# Substitutions in a minibinder against GTPase Der

The target is GTPase Der from Candidatus Lokiarchaeota.

Target sequence: MAENEFASDFIFKICVIGDGATGKTSLIKRFTQGSFNKDYIKTLGAQFSKFEKIMEIDGKAIRARLFFWDIAGQSEFRFMRPTFYNGAKATIVVFDLTRKETYDNIRTWIDDITQYCGKLPTVCFANKSDLINEAEFDDSDIKNLSKELEFMEYYLTSAKTGKHVQDAFNAIIDILVKKALAEG

Starting binder sequence: EERLLGLTLKEVVENPEKLVEKLKKEFGGSKDKEERRQMADLIMLVRLFAKFEKGEVNADETLKIQEEELKK

Predicted complex (target, then binder):
């Protein structure tokens, strides 16, 4: 074990929320490359994924250990959400660019986790960008929603092609690490 | 990945403590308080799931239990 090699060693719980079949699990697997994924509670409508990122900041080695809690949006066990959200440091909300109802439900998902955790740093993944014509995509609605709900950023992602997946996950991780370093 | 540390859904419902023991072995020695808290949350979900599936608690009772435990 590489103990005492890191100037800082952070653990962040990140909730990944959004309707079913939006690609939440595939996005996480694409980012982690399936390297460390434990489905302890998959049958409870949630998936637990652990990932480690090592960074260098100002010549110092930083470890960020990330726990992604991926809730199945169609789960009949939604009444277990208080525990699912407990201790979350950030939110990733995912919708499917080809299914308007998943976009329409973003506000409901954000209100739900906010009820339990308060306002959290949030990034929005507009997924399945491989199925739309990005040159003709009008992002005015998601820009307005992002301002209303105070998202830090939104990304057009594709779990299929990998487009923007690394950028999107790393953005929220970098912000969490930066905040943790400033506070400590 | 399709299995919960080698256990089927039926096995977890019938004896959730088998999964709990496996979780404790995986995370029980953690020195980090946040990792331990997440493990405790997973354990609570496993136990509540099994009780709910067996009809020992309903949705309202499950929410109440969580409410009380998470305030600690």
């Amino acid at each position: 074990m590489a103990e005492n090699e890191f100037a800082s060693d952070f653990i962040f719980k990140i909730c990944v929320i959004g309707d079913g079949a939006t690609g939440k699990t595939s996005l996480i697997k694409r980012f982690t490359q399936g390297s460390f994924n434990k489905d302890y509670i998959k049958t409870l409508g949630a998936q637990f994924s652990k990932f480690e990122k090592i960074m260098e900041i100002d010549g110092k080695a930083i470890r960020a250990r990330l726990f992604f809690w991926d809730i199945a949006g169609q789960s009949e066990f939604r009444f277990m959400r208080p525990t699912f959200y407990n201790g979350a440091k950030a939110t990733i909300v995912v919708f499917d660019l080809t299914r308007k109802e998943t976009y329409d439900n973003i506000r409901t998902w954000i209100d739900d986790i906010t009820q339990y955790c308060g306002k959290l740093p949030t990034v929005c993944f507009a997924n399945k960008s491989d199925l739309i014509n990005e040159a003709e995509f009008d992002d005015s609605d998601i820009k307005n929603l992002s301002k209303e709900l105070e998202f830090m950023e939104y990304y057009l992602t594709s779990a299929k092609t990998g487009k923007h997946v690394q950028d999107a996950f790393n953005a929220i991780i970098d912000i969490l690490v930066k905040k943790a370093l400033a506070e400590g | 990945e399709e299995r919960l540390l080698g256990l089927t859904l039926k096995e977890v419902v019938e004896n959730p403590e088998k999964l709990v023991e496996k979780l404790k072995k995986e995370f029980g020695g953690s020195k980090d308080k946040e990792e331990r808290r997440q493990m405790a949350d997973l354990i609570m979900l496993v136990r509540l799931f099994a009780k709910f599936e067996k009809g020992e608690v309903n949705a309202d009772e499950t929410l109440k239990i969580q409410e009380e435990e998470l305030k600690k």

All structures and changes in binding described here are predictions, not measurements.

## The binder's N-terminal loop and central helices

What does p.Leu4Phe do in the binder's loop, where Leu4 rests against target Tyr40? Predicted binding is about the same, so the starting design remains the template, the best design so far on which each candidate is built. Phe4 lies against target Lys42, Thr43 and Leu44 instead, apparently an even trade.

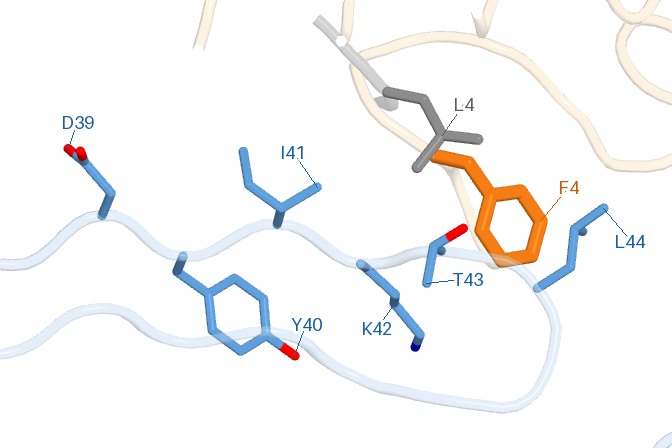
The p.Leu4Phe site, with the old side chain in gray, the new one in orange and target residues Asp39 to Leu44 in blue. The close-ups each come from a single predicted structure, whose polar contacts are dashed; the text goes by what most predictions agree on, which may be fewer bonds.

How does p.Glu35Asp fare, given that Glu35 forms salt bridges with target Lys50 and Arg65 and touches Phe67? This candidate is predicted to bind more weakly and is set aside. Aspartate keeps the charge but only grazes those residues, probably because it is a carbon shorter.

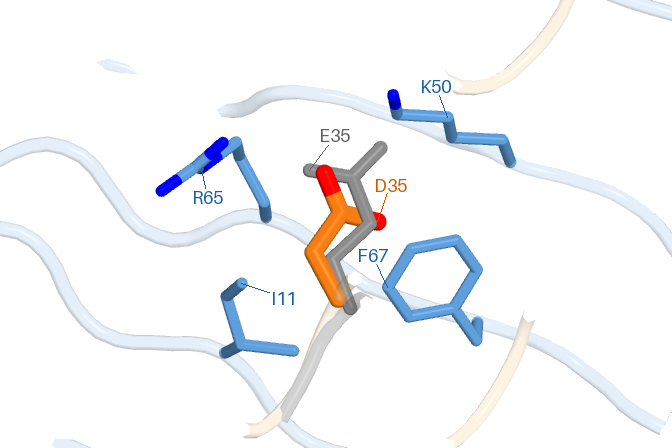
The p.Glu35Asp site with target Lys50, Arg65 and Phe67.

Does p.Leu19Ser matter, at a helix 2 position with no lasting target contact? The predicted effect is neutral, and the template stands. Ser19 does not engage the target either, which may be why.

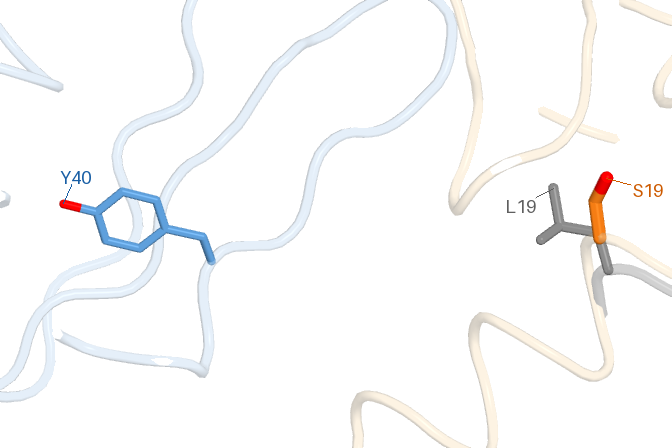
The p.Leu19Ser site with target Tyr40.

What follows from p.Leu42Asp in helix 3, where Leu42 sits against target Ile41, Phe48 and Trp69? The predicted effect is strongly negative, so leucine stays. No reliable bound arrangement emerges, plausibly because burying a charge among nonpolar side chains is costly.

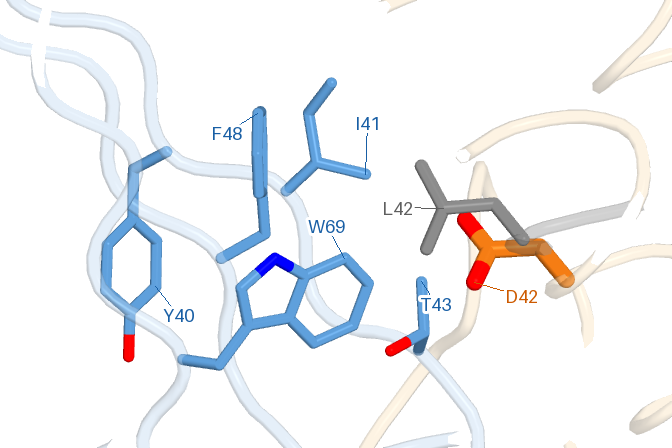
The p.Leu42Asp site with target Ile41, Phe48 and Trp69.

And p.Leu5Glu, which replaces a loop leucine lying on target Tyr40? Predicted binding hardly moves, and the template is retained. Glu5 only brushes the ring, suggesting that this contact contributes little.

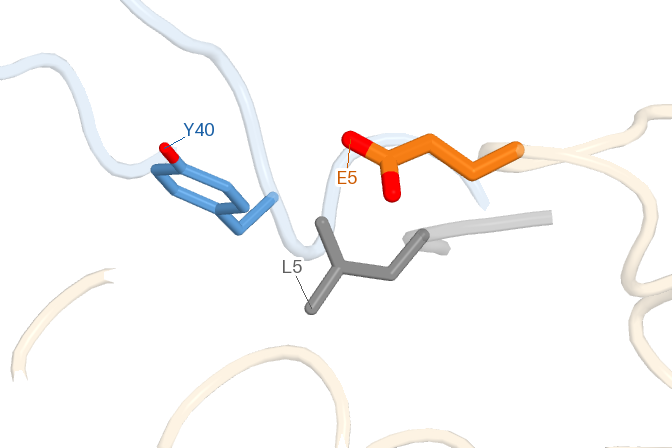
The p.Leu5Glu site with target Tyr40.

## Around target Leu44 and Phe77

What happens when helix 3 takes both p.Leu45Ile, where leucine touches target Met80 and Thr83, and p.Glu53Lys, where glutamate scarcely reaches target Phe77? The candidate is predicted to bind more tightly and becomes the template. Ile45 keeps leucine's partners and adds target Leu44, Trp69 and Phe84, while Lys53 settles against Phe77. Fuller nonpolar packing is a likely reason, though neither substitution can be credited alone.

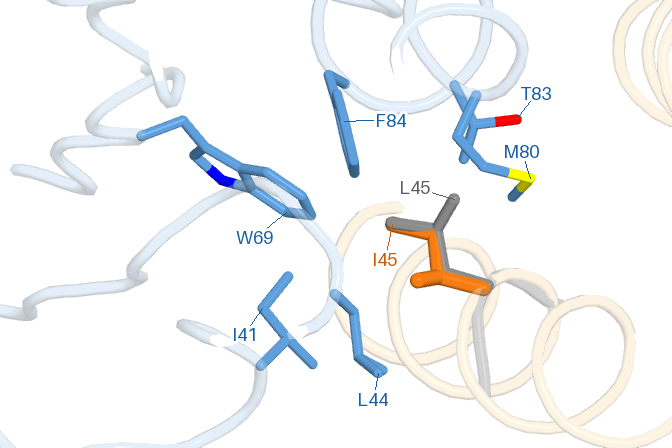
The p.Leu45Ile site with target Leu44, Trp69, Met80, Thr83 and Phe84.

How does p.Phe49Ala affect helix 3, whose Phe49 meets target Leu44 and Phe77? The predicted effect is positive, and alanine is carried forward. Ala49 touches the same residues, so the contacts alone do not explain the gain; perhaps the ring crowds this spot.

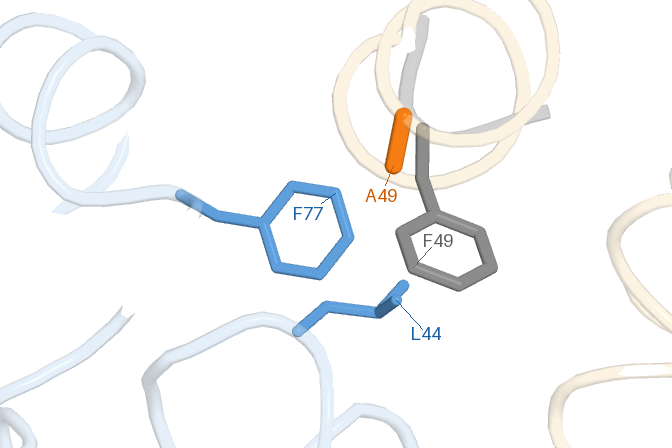
The p.Phe49Ala site with target Leu44 and Phe77.

What of p.Leu9Met in helix 1, where Leu9 skims target Thr43 and Leu44? Binding is predicted to stay about level, leaving the template as it is. Met9 reaches target Leu44 and Phe77, but binder Ile45 loses target Ile41, which may cancel any benefit.

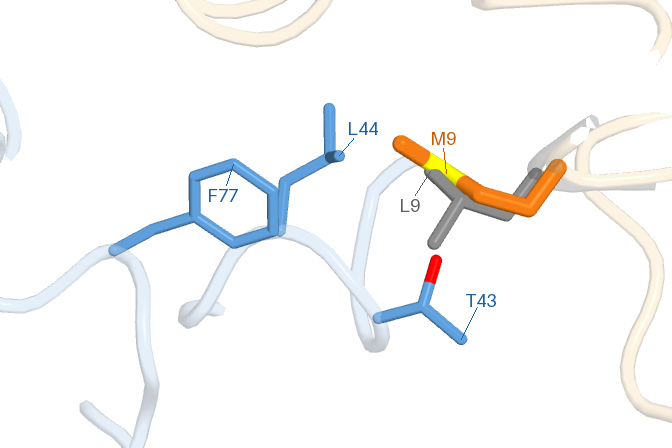
The p.Leu9Met site with target Thr43, Leu44 and Phe77.

## Around target Tyr40, Phe48 and Trp69

Does p.Leu5Met make a difference where the loop's Leu5 leans on target Tyr40? The predicted effect is neutral, and leucine remains. Met5 keeps that contact and makes a backbone-to-backbone hydrogen bond with target Asp39. Such a bond needs no particular side chain, and with glutamate also tolerated, the position seems permissive.

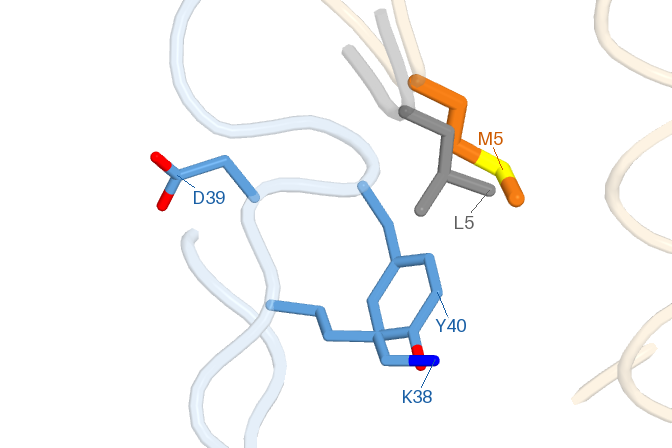
The p.Leu5Met site with target Lys38, Asp39 and Tyr40.

What does p.Leu42Val do where leucine contacts target Ile41, Phe48 and Trp69? Predicted binding is essentially unchanged, and the template keeps leucine. Val42 gives up Ile41 but holds both aromatic rings, so a smaller nonpolar side chain appears sufficient.

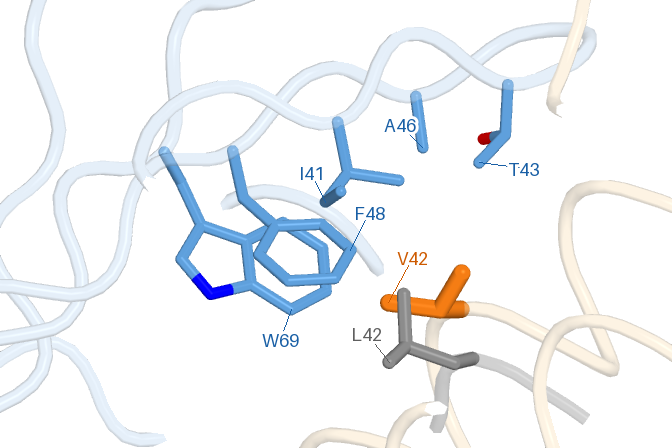
The p.Leu42Val site with target Ile41, Phe48 and Trp69.

How does p.Gln38Asn fare in helix 3, where Gln38 touches target Lys13 and Phe67 and hydrogen bonds to Trp69? This candidate is predicted to bind more tightly and takes over as the template. Asn38 keeps the hydrogen bond, leaves Lys13 and nestles against target Phe48, Phe67 and Trp69. The shorter amide probably fits this aromatic strand surface more snugly.

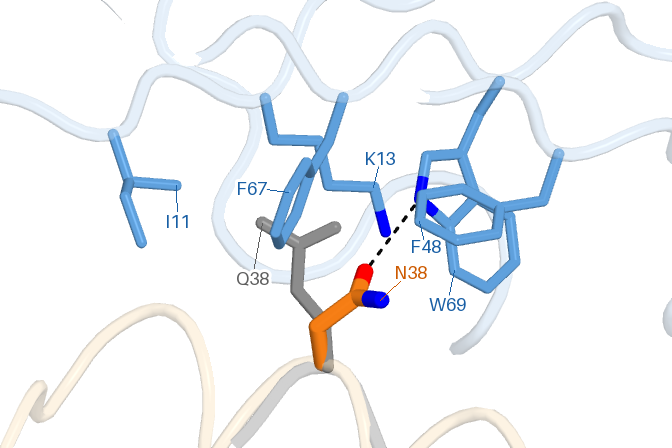
The p.Gln38Asn site with target Lys13, Phe48, Phe67 and Trp69.

What comes of p.Phe27Tyr, which adds a hydroxyl to a helix 2 ring lying against target Tyr40, Phe48 and Lys50? The predicted effect is negative, so phenylalanine stays. Tyr27 retains those contacts and hydrogen bonds to Tyr40, but binder Leu5 loses its backbone bond to target Asp39, and binder Glu26 its packing against target Lys38. Accommodating the hydroxyl may cost more than its new bond returns.

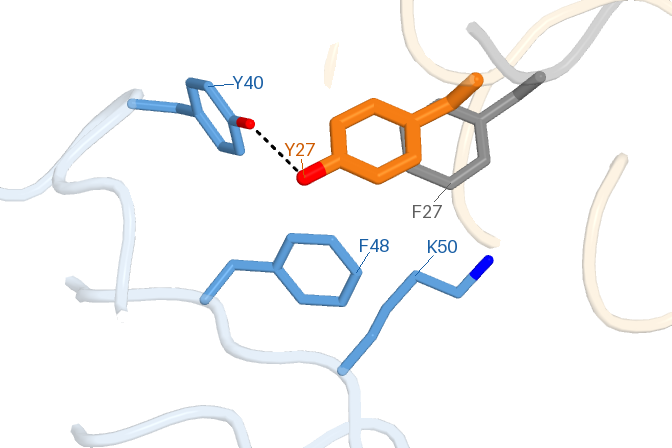
The p.Phe27Tyr site with target Tyr40, Phe48 and Lys50.

## Along binder helix 3 and its surroundings

What happens with p.Ala49Ile, where alanine meets target Leu44 and Phe77, together with p.Leu63Gln, where a helix 4 leucine covers target Phe79 and Pro82? The candidate is predicted to bind more weakly, and neither substitution is kept. Ile49 adds target Met80, whereas Gln63 has only a faint hold on Phe79 and Pro82. Renewed bulk at 49, lost nonpolar contact at 63, or both could be responsible.

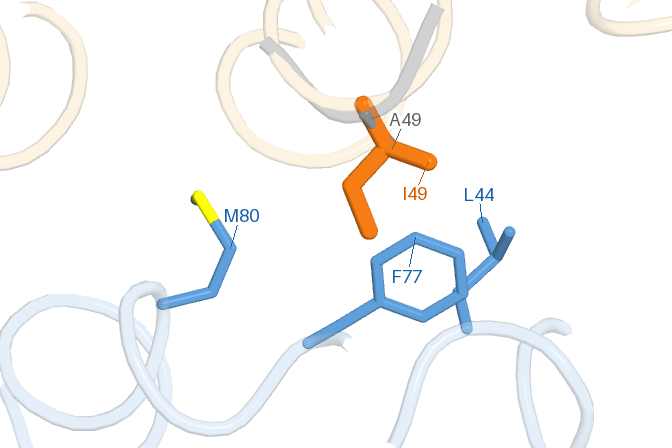
The p.Ala49Ile site with target Leu44, Phe77 and Met80.

How does p.Arg3Lys, at a loop arginine just grazing target Asp39, combine with p.Leu42Phe, at the leucine against target Ile41, Phe48 and Trp69? The predicted effect is strongly negative, and the template stands. Lys3 has no stable partner and Phe42 keeps leucine's, while binder Leu4 and Leu5 lose contacts with the target's loop. An oversized ring may shift the binder, although the two substitutions are not tested separately.

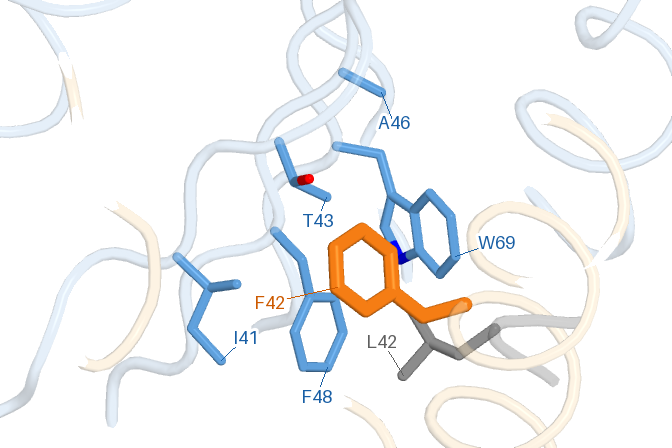
The p.Leu42Phe site with target Ile41, Phe48 and Trp69.

What does p.Phe52Met change, given that Phe52 in helix 3 touches target Phe77 and Phe79? This candidate is predicted to bind far more weakly and is dropped. Met52 contacts target Phe79 and Met80 but not Phe77, and binder Leu4 and Leu5 come away from target Tyr40. A flexible chain seems a poor replacement within this cluster of rings.

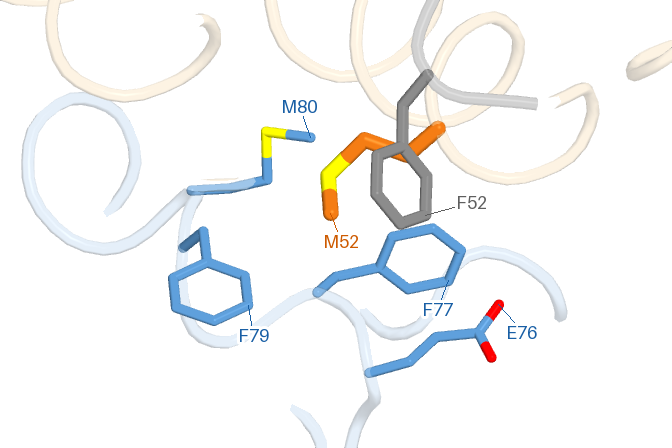
The p.Phe52Met site with target Phe77, Phe79 and Met80.

And p.Arg37Trp, replacing a helix 3 arginine near the similarly charged target Lys89? The predicted effect is large and negative, so arginine remains. Trp37 lies on target Asn86 and Gly87, while binder Asn38 loses its packing against target Phe48, and binder Asp41 against Asn86. The bulky ring may disturb its neighbors enough to outweigh any relief of repulsion.

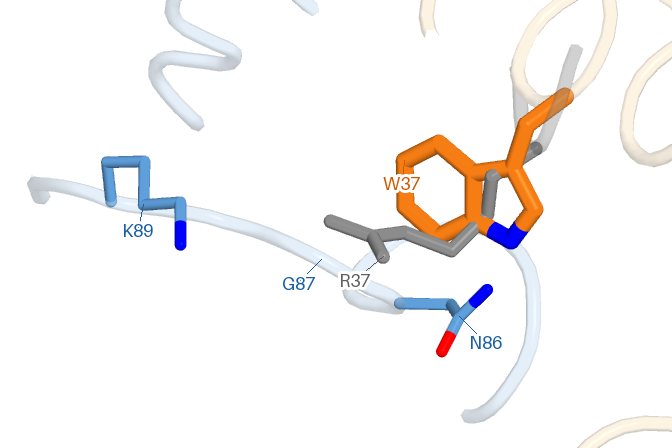
The p.Arg37Trp site with target Asn86, Gly87 and Lys89.

## The whole interface

The best design overall carries p.Gln38Asn, p.Leu45Ile, p.Phe49Ala and p.Glu53Lys. It is predicted to bind far more tightly than the starting design, with a confidently modelled interface.

Final binder sequence: EERLLGLTLKEVVENPEKLVEKLKKEFGGSKDKEERRNMADLIMIVRLAAKFKKGEVNADETLKIQEEELKK

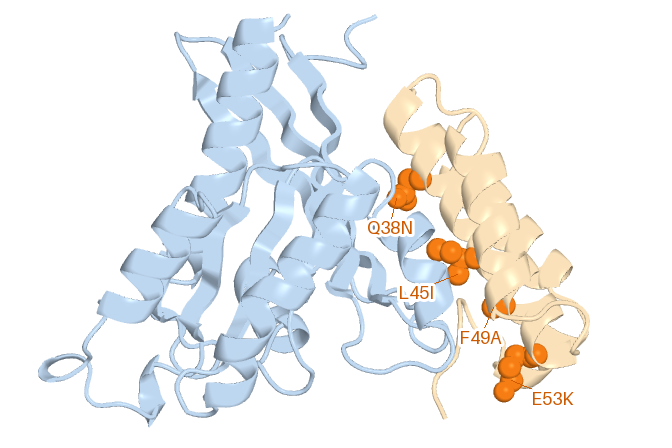
The final complex, with the target in pale blue, the binder in pale orange and side chains that differ from the start as orange spheres.

What does this target want from a binder? The predictions favor a closely fitted, largely nonpolar face on binder helix 3: leucine or valine at 42 against target Phe48 and Trp69, a small residue at 49, and phenylalanine at 52 beside target Phe77 and Phe79. Binder Ile45 and Lys53 are favored as a pair, with Lys53 forming a salt bridge to target Glu76 in the final model. Binder Phe27 and probably Leu63 support this face from the flanking helices.

At polar positions, the predictions favor particular lengths: a short amide at 38 to hydrogen bond with target Trp69, and glutamate at 35 to reach target Arg65. Binder positions 4, 5, 9 and 19 tolerate the substitutions tried. The predictions argue against a negative charge at 42, a hydroxyl on the ring at 27, tryptophan at 37 and loss of the ring at 52, and, less certainly, against extra bulk at 42.